The target was a DUF7674 family protein from Edaphocola, possibly a single domain of it. Its binding site was almost entirely helical, with aromatic and aliphatic side chains bordered by basic ones.

Target sequence: MIHKNEAAIAIIDIMPEAEQDIQTALNKGAFAVVQLFTQKIKQLVADERLAMAEQAMKIMDKIYGQGDHLLKLAVEHTFIFSLRSIAARTKNPCFWGCVPMGLYTAYIHQIYRSNI

The starting design was a 68-residue minibinder: QKKEEKIEKVARSATSTFNKILRVVKEYLRIKAEAGGEDDDADDKIILIVEDIFEDLLFNLFLILENQ

Predicted complex (target, then binder):
Amino acid sequence: MIHKNEAAIAIIDIMPEAEQDIQTALNKGAFAVVQLFTQKIKQLVADERLAMAEQAMKIMDKIYGQGDHLLKLAVEHTFIFSLRSIAARTKNPCFWGCVPMGLYTAYIHQIYRSNI
Amino acid sequence: QKKEEKIEKVARSATSTFNKILRVVKEYLRIKAEAGGEDDDADDKIILIVEDIFEDLLFNLFLILENQ
């Protein structure tokens, strides 16, 4: 099980240029770390860098799957909550193919739970 | 432990409420488009703006709850 510190390390490993921003977010807590990572992924998708966005989403999937309860809540209510708008903004049909299965499954469950 | 349970309950309630509001906005836009025969691109932009507002509100709520 990983905590916010290990999540920050995993993000910095794939995005070393974000180290300062992630360290600042880490001081605010798990939600700030995951929100910053969500914004970085949104930017990659906006820039049409889907290969890198897919790599980043695999790290987000690891954080979701292996995270403590607070990390899982953070991923659900920041990144997964945002997936519909990310997909709508990109217009790229390959986007959903880049989303790891664990994150996609959670997204579908969130949609159907909210619709009921 | 109790803090995490409180955060989860608030998160679930807030997310459900935001999705209900979004549904009402979408239904309003659908009815307006049928009455006027309209610009679906403008309606899509309104929905994206509403979603951005919800994302910001939800994030700030959790930031407060985590740090109280």

All structures and effects on binding described here came from computer modelling, and none was measured. Each round mutated the template, meaning the best design up to that point, and was judged against it.

The binder used two helices. Helix 1 ran past the target's His69, Leu73, His77 and Ser114, while helix 2 stretched from the target's Arg89, across Phe81 and Phe31, to the loop at Gly29.

Round 1 introduced Phe62Tyr in binder helix 2, where the phenylalanine rested against the target's Phe31 and His77. The mutation was predicted to be severely damaging. No reliable complex emerged, perhaps because the added hydroxyl found neither room nor a hydrogen-bonding partner there.

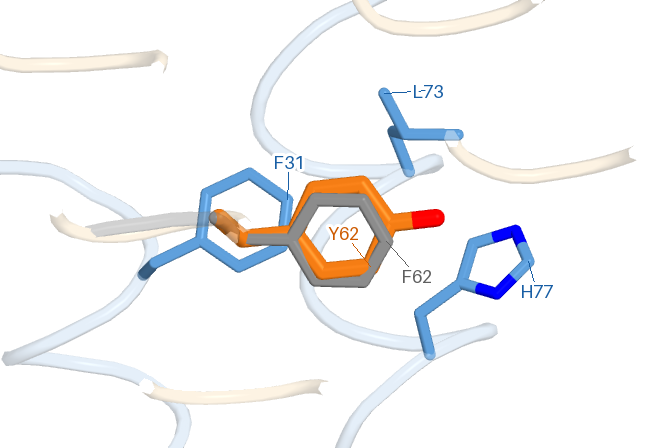
Phe62Tyr near target Phe31, Leu73 and His77, with the old side chain gray, the new one orange and target residues blue. Dashes in these pictures mark polar contacts in a single prediction; the text counts only contacts that most of the models share.

Round 2 tested Glu55Asp, also in helix 2. The glutamate formed a salt bridge with the target's Lys42, lay against Phe81 and Ser82, and hydrogen-bonded to Ser82 and Ser85. The variant came out far behind in the prediction and could not be placed with confidence. Aspartate kept the charge but was one carbon shorter, so reach probably mattered.

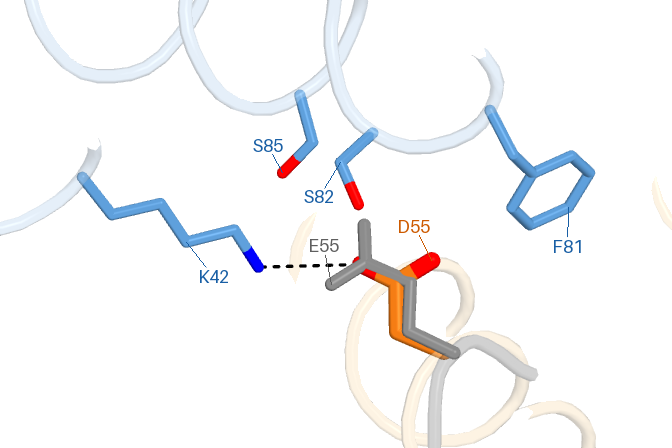
Glu55Asp with target Lys42, Phe81, Ser82 and Ser85.

In round 3, Glu55Met replaced that same partner of the target's Lys42, Phe81 and serines. It was predicted to be tolerated, with no clear gain, and the template stayed. Methionine gave up the salt bridge and hydrogen bonds but still lay against Phe81 and Ser82. Together with the aspartate result, this suggested that length and packing counted for more than charge here.

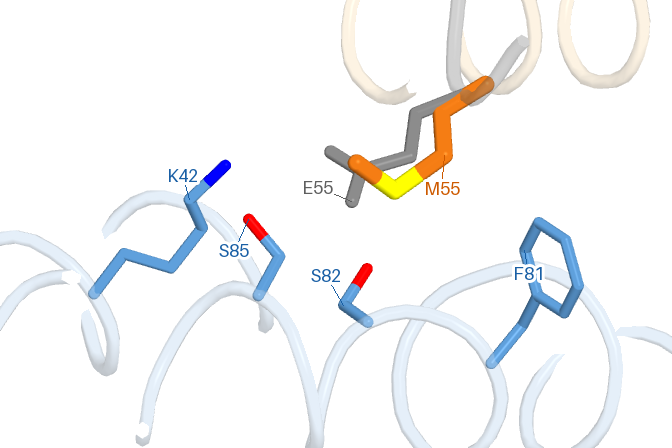
Glu55Met with target Lys42, Phe81, Ser82 and Ser85.

Round 4 combined Lys20Arg in helix 1 with Glu51Tyr in helix 2. Lys20 had no consistent partner, while Glu51 paired with the target's Arg84 and touched Ser85. The pair was expected to enhance affinity greatly and became the template. Arg20 likewise made no lasting contact, but Tyr51 lay across the target's Phe81, Arg84 and Ser85. A broad ring may have covered this surface better than a carboxylate, although neither mutation was tested alone.

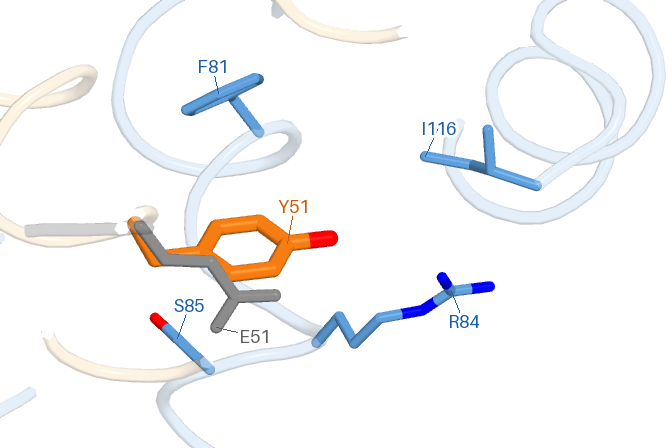
Glu51Tyr with target Phe81, Arg84, Ser85 and Ile116.

Round 5 made Phe62Leu, changing the ring that met the target's Phe31 and His77. This was predicted to strengthen binding and was carried forward. Leucine kept both contacts, while binder Leu58 now reached His77 and binder Phe59 reached Phe31, though Tyr51 lost touch with Phe81. A smaller nonpolar side chain may have let the helix settle closer, consistent with the tyrosine result.

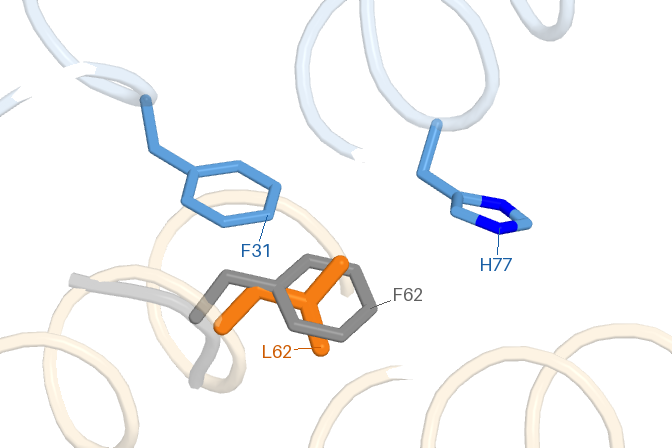
Phe62Leu with target Phe31 and His77.

Round 6 brought Glu8Trp and Asn19Tyr to helix 1. Glu8 leaned on the target's Leu73, and Asn19 touched and hydrogen-bonded to Ser114. The variant came out behind in the prediction. Trp8 still met Leu73, and Tyr19 spread over the target's Phe81, Gln110, Ser114 and Ile116, moving its hydrogen bond to Gln110. Binder Glu4 lost a hydrogen bond to the target's His69. Wider contact was apparently not enough, but the cost could not be assigned to either mutation.

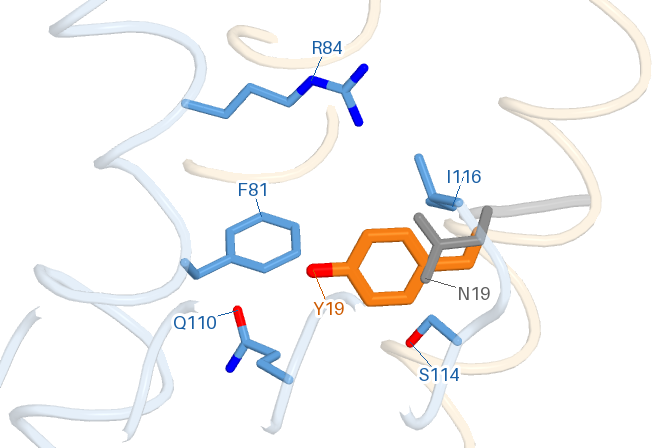
Asn19Tyr with target Phe81, Arg84, Gln110, Ser114 and Ile116.

Round 7 paired Glu8Ser with Leu62Trp, altering contacts with the target's Leu73 and with its Phe31 and His77, respectively. The combination was expected to reduce affinity sharply, and its binding mode was uncertain. Tryptophan plausibly overfilled a space that suited leucine, though shortening residue 8 may also have contributed.

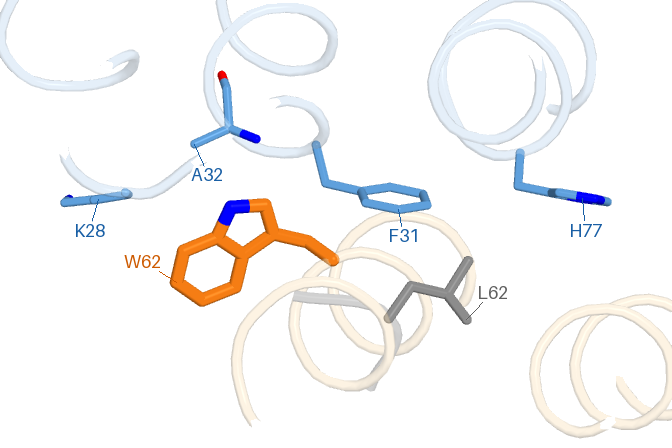
Leu62Trp overlaid on the template's pose, with target Lys28, Phe31, Ala32 and His77.

Round 8 tried Leu63His at a helix 2 position that only grazed the target's Lys28, Phe31 and Ala32. Predicted binding was essentially unchanged, and the mutation was not kept. Histidine rested against Lys28, apparently too peripheral a contact to matter much.

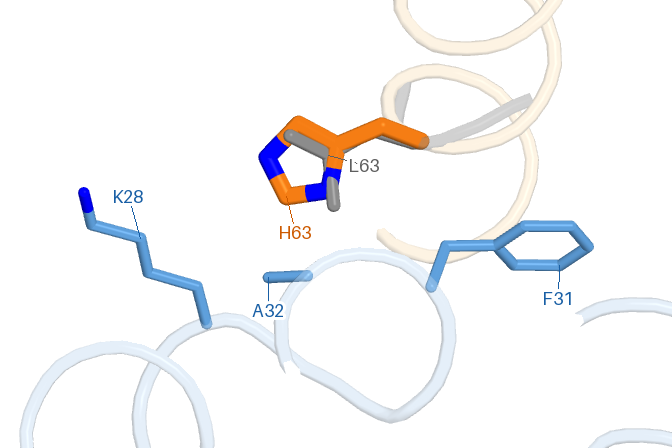
Leu63His with target Lys28, Phe31 and Ala32.

Round 9 introduced Glu66Lys near the end of helix 2. The glutamate nestled against the target's Gly29, Phe31 and Leu70 and hydrogen-bonded to the backbone of Ala30 and Phe31. The mutation was predicted to weaken binding drastically, leaving no dependable complex. Those target residues began a helix, where exposed backbone NH groups favor a negatively charged acceptor. Glutamate probably served as a cap, which lysine could not do.

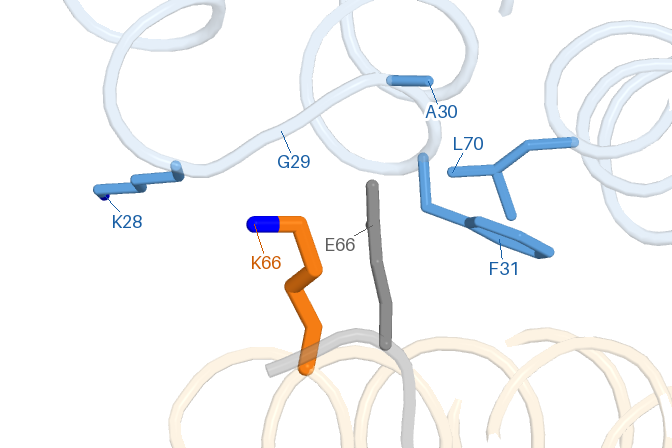
Glu66Lys with target Lys28, Gly29, Ala30, Phe31 and Leu70.

Round 10 placed Glu66Ile at the same contact with the target's Ala30 and Phe31 backbone. It came out far behind in the prediction, with no trustworthy placement. Isoleucine carried no positive charge, so repulsion alone seemed unlikely to explain this position's sensitivity.

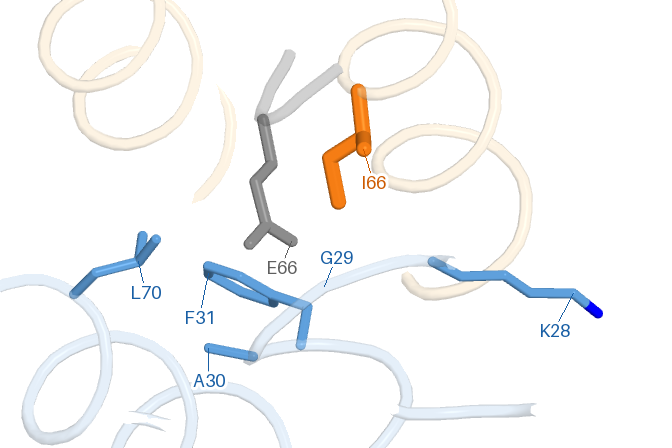
Glu66Ile with target Lys28, Gly29, Ala30, Phe31 and Leu70.

In round 11, Glu66Leu replaced the backbone-bonding glutamate with a nonpolar side chain of similar size. This too was predicted to be highly damaging, and the complex was poorly defined. Any packing leucine could offer the target's Phe31 and Leu70 apparently could not replace the hydrogen bonds.

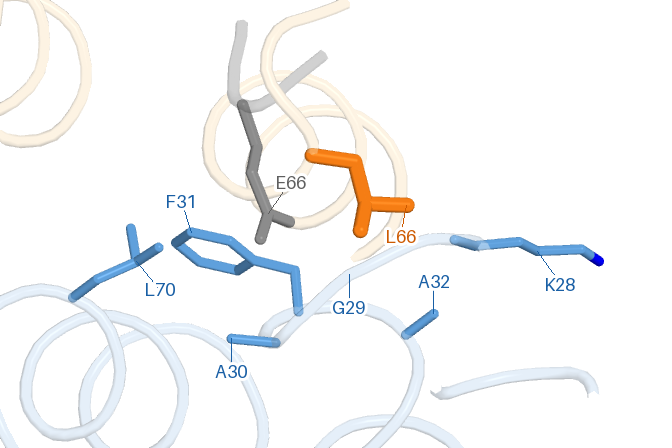
Glu66Leu overlaid on the template's pose, with target Lys28, Gly29, Ala30, Phe31, Ala32 and Leu70.

Round 12 joined Glu8Ile, at the contact with the target's Leu73, to Leu63Tyr, which sat lightly beside Lys28, Phe31 and Ala32. Together they were expected to reduce affinity substantially. Yet Ile8 touched the target's His69 and Leu73, Tyr63 touched Lys28, and binder Thr15 regained a hydrogen bond to His77. These contacts did not explain the drop.

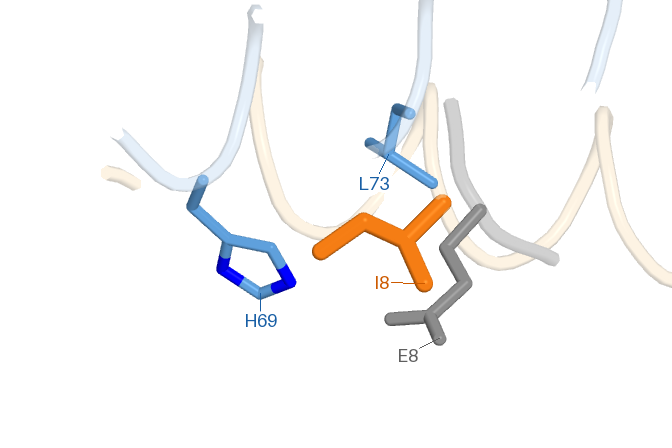
Glu8Ile with target His69 and Leu73.

Round 13 tested Glu4Asp at the start of helix 1, where glutamate hydrogen-bonded to the target's His69 and touched both it and Leu70. The mutation was predicted to be roughly neutral and was not adopted. Aspartate retained only packing against His69, suggesting that this outlying hydrogen bond added little.

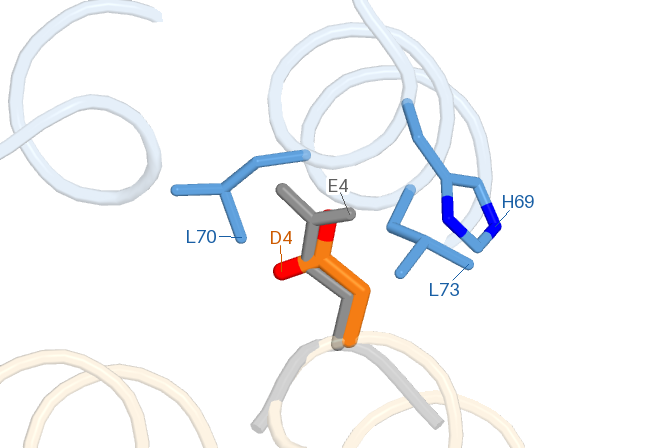
Glu4Asp with target His69, Leu70 and Leu73.

Round 14 combined Leu48Gln and Glu66Phe in helix 2. Leu48 lay against the target's Arg89, and Glu66 held the backbone of Ala30 and Phe31. The pair was predicted to weaken binding greatly and gave no credible complex. Losing Glu66 could have sufficed, judging by the earlier single mutations, so the effect of Gln48 remained unknown.

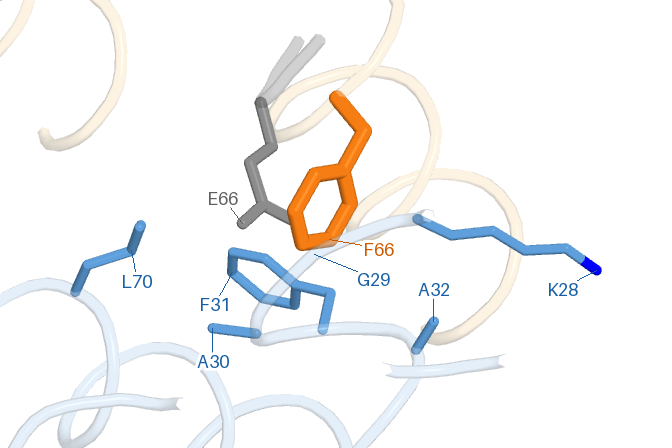
Glu66Phe overlaid on the template's pose, with target Lys28, Gly29, Ala30, Phe31, Ala32 and Leu70.

Round 15 made Arg23Asp in helix 1, where the arginine merely brushed the target's Ser114 and Asn115. It was predicted to be advantageous and became the template. Asp23 formed a salt bridge with the target's Arg84 and a hydrogen bond to Asn115. The charge reversal probably helped by giving Arg84 an acidic partner, which it had lost with binder Glu51. Along the helix, Thr15 engaged the target's His77 and Ile7 reached Leu70, while Glu4 left His69.

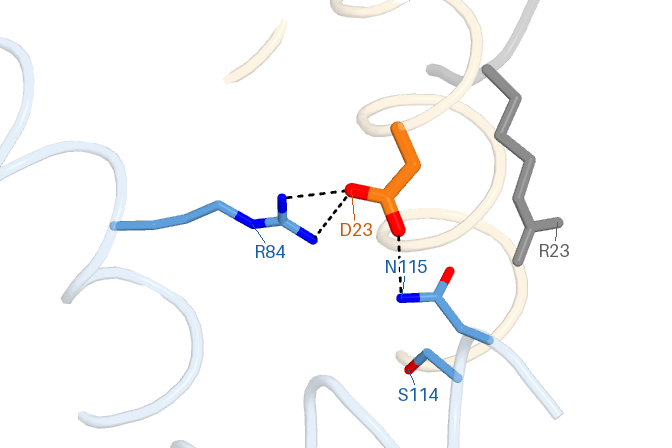
Arg23Asp with target Arg84, Ser114 and Asn115.

Round 16 tried Glu8Gln. In this template, Glu8 hydrogen-bonded to the target's His69 and touched both His69 and Leu73. The variant came out behind in the prediction. Glutamine kept only Leu73, binder Glu4 returned to His69, and the contacts just gained by Ile7 and Thr15 disappeared. Since the shape hardly changed, the carboxylate itself seemed useful, consistent with the predicted losses in the earlier pairs that removed it.

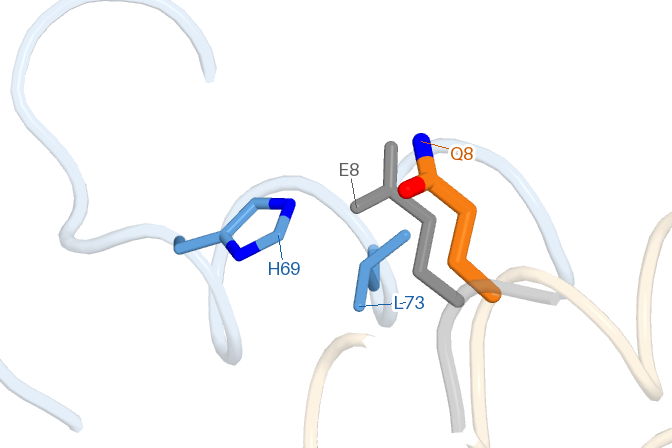
Glu8Gln with target His69 and Leu73.

Round 17 paired Glu8Leu with Phe18Trp in helix 1. Glu8 engaged the target's His69 and Leu73, and Phe18 rested on Phe81. The combination was expected to reduce affinity severely, and no convincing arrangement was found. The missing carboxylate, crowding by the larger ring, or both could have been responsible.

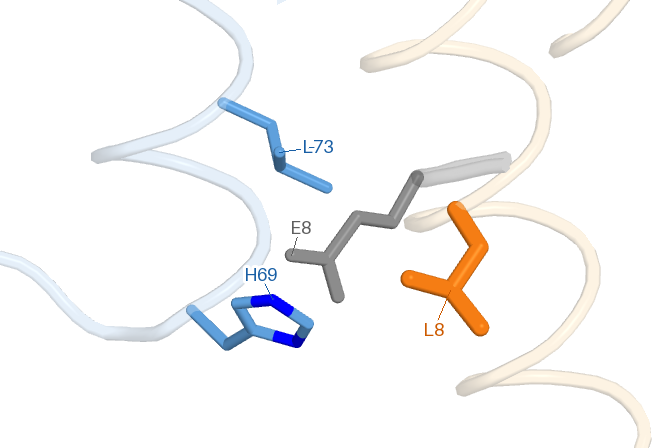
Glu8Leu overlaid on the template's pose, with target His69 and Leu73.

Round 18 applied Glu66Leu to the template containing Asp23, in which Glu66 still bonded to the target's Ala30 and Phe31 backbone. It was again predicted to be severely damaging, without a reliable complex. The new salt bridge elsewhere apparently could not compensate for losing this anchor.

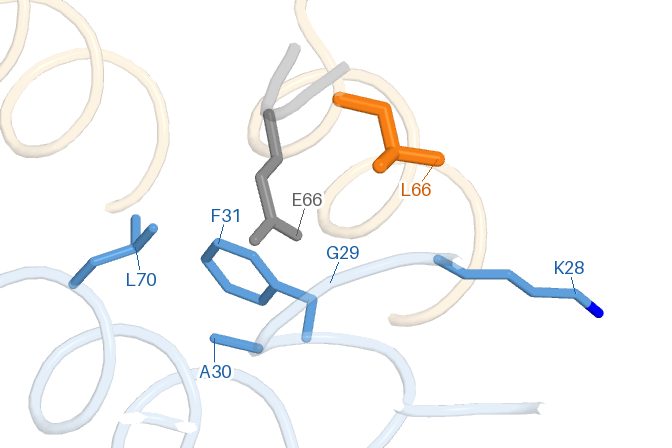
Glu66Leu overlaid on the template's pose, with target Lys28, Gly29, Ala30, Phe31 and Leu70.

The best design overall was the template from round 15, carrying Lys20Arg, Arg23Asp, Glu51Tyr and Phe62Leu. Its interface was modelled with confidence, and it came out far ahead of the starting design in the prediction.

Final sequence: QKKEEKIEKVARSATSTFNRILDVVKEYLRIKAEAGGEDDDADDKIILIVYDIFEDLLFNLLLILENQ

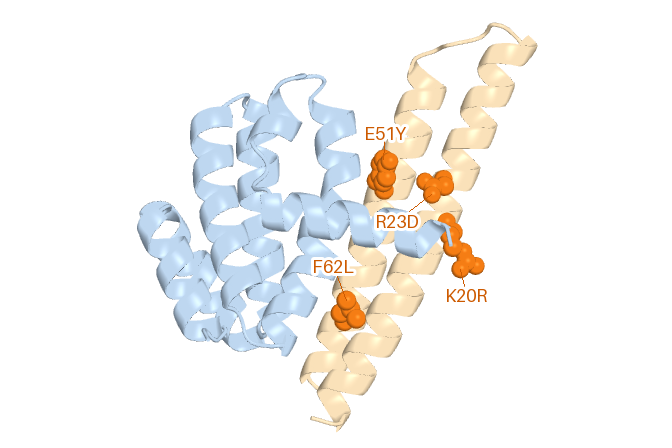
The final complex, with the target pale blue, the binder pale orange and side chains that differ from the start as orange spheres.

For this target, the predictions favored a nonpolar core held between well-placed acidic side chains. Binder Phe18, Phe54 and Leu58 gathered on the target's Phe81, while Ile7, Phe59 and Leu62 covered Phe31. Position 62 did best with a compact hydrophobe, and position 55 called for a long side chain, either glutamate or methionine. Tyr51 against the target's Arg84 and Ser85 was favored, with the caveat that it arrived alongside Arg20.

Around that core, the predictions most strongly favored binder Glu66 against the target's Ala30 and Phe31 backbone, and also preferred Glu8 beside His69 and Asp23 beside Arg84. Binder Asp52 paired with the target's Arg89 but was never varied, and positions 4 and 63 each accepted a single change with little effect. The changes to avoid, by these predictions, were a basic or nonpolar residue at 66, anything bulkier than phenylalanine at 62, shortening to aspartate at 55, and removal of the charge at 8.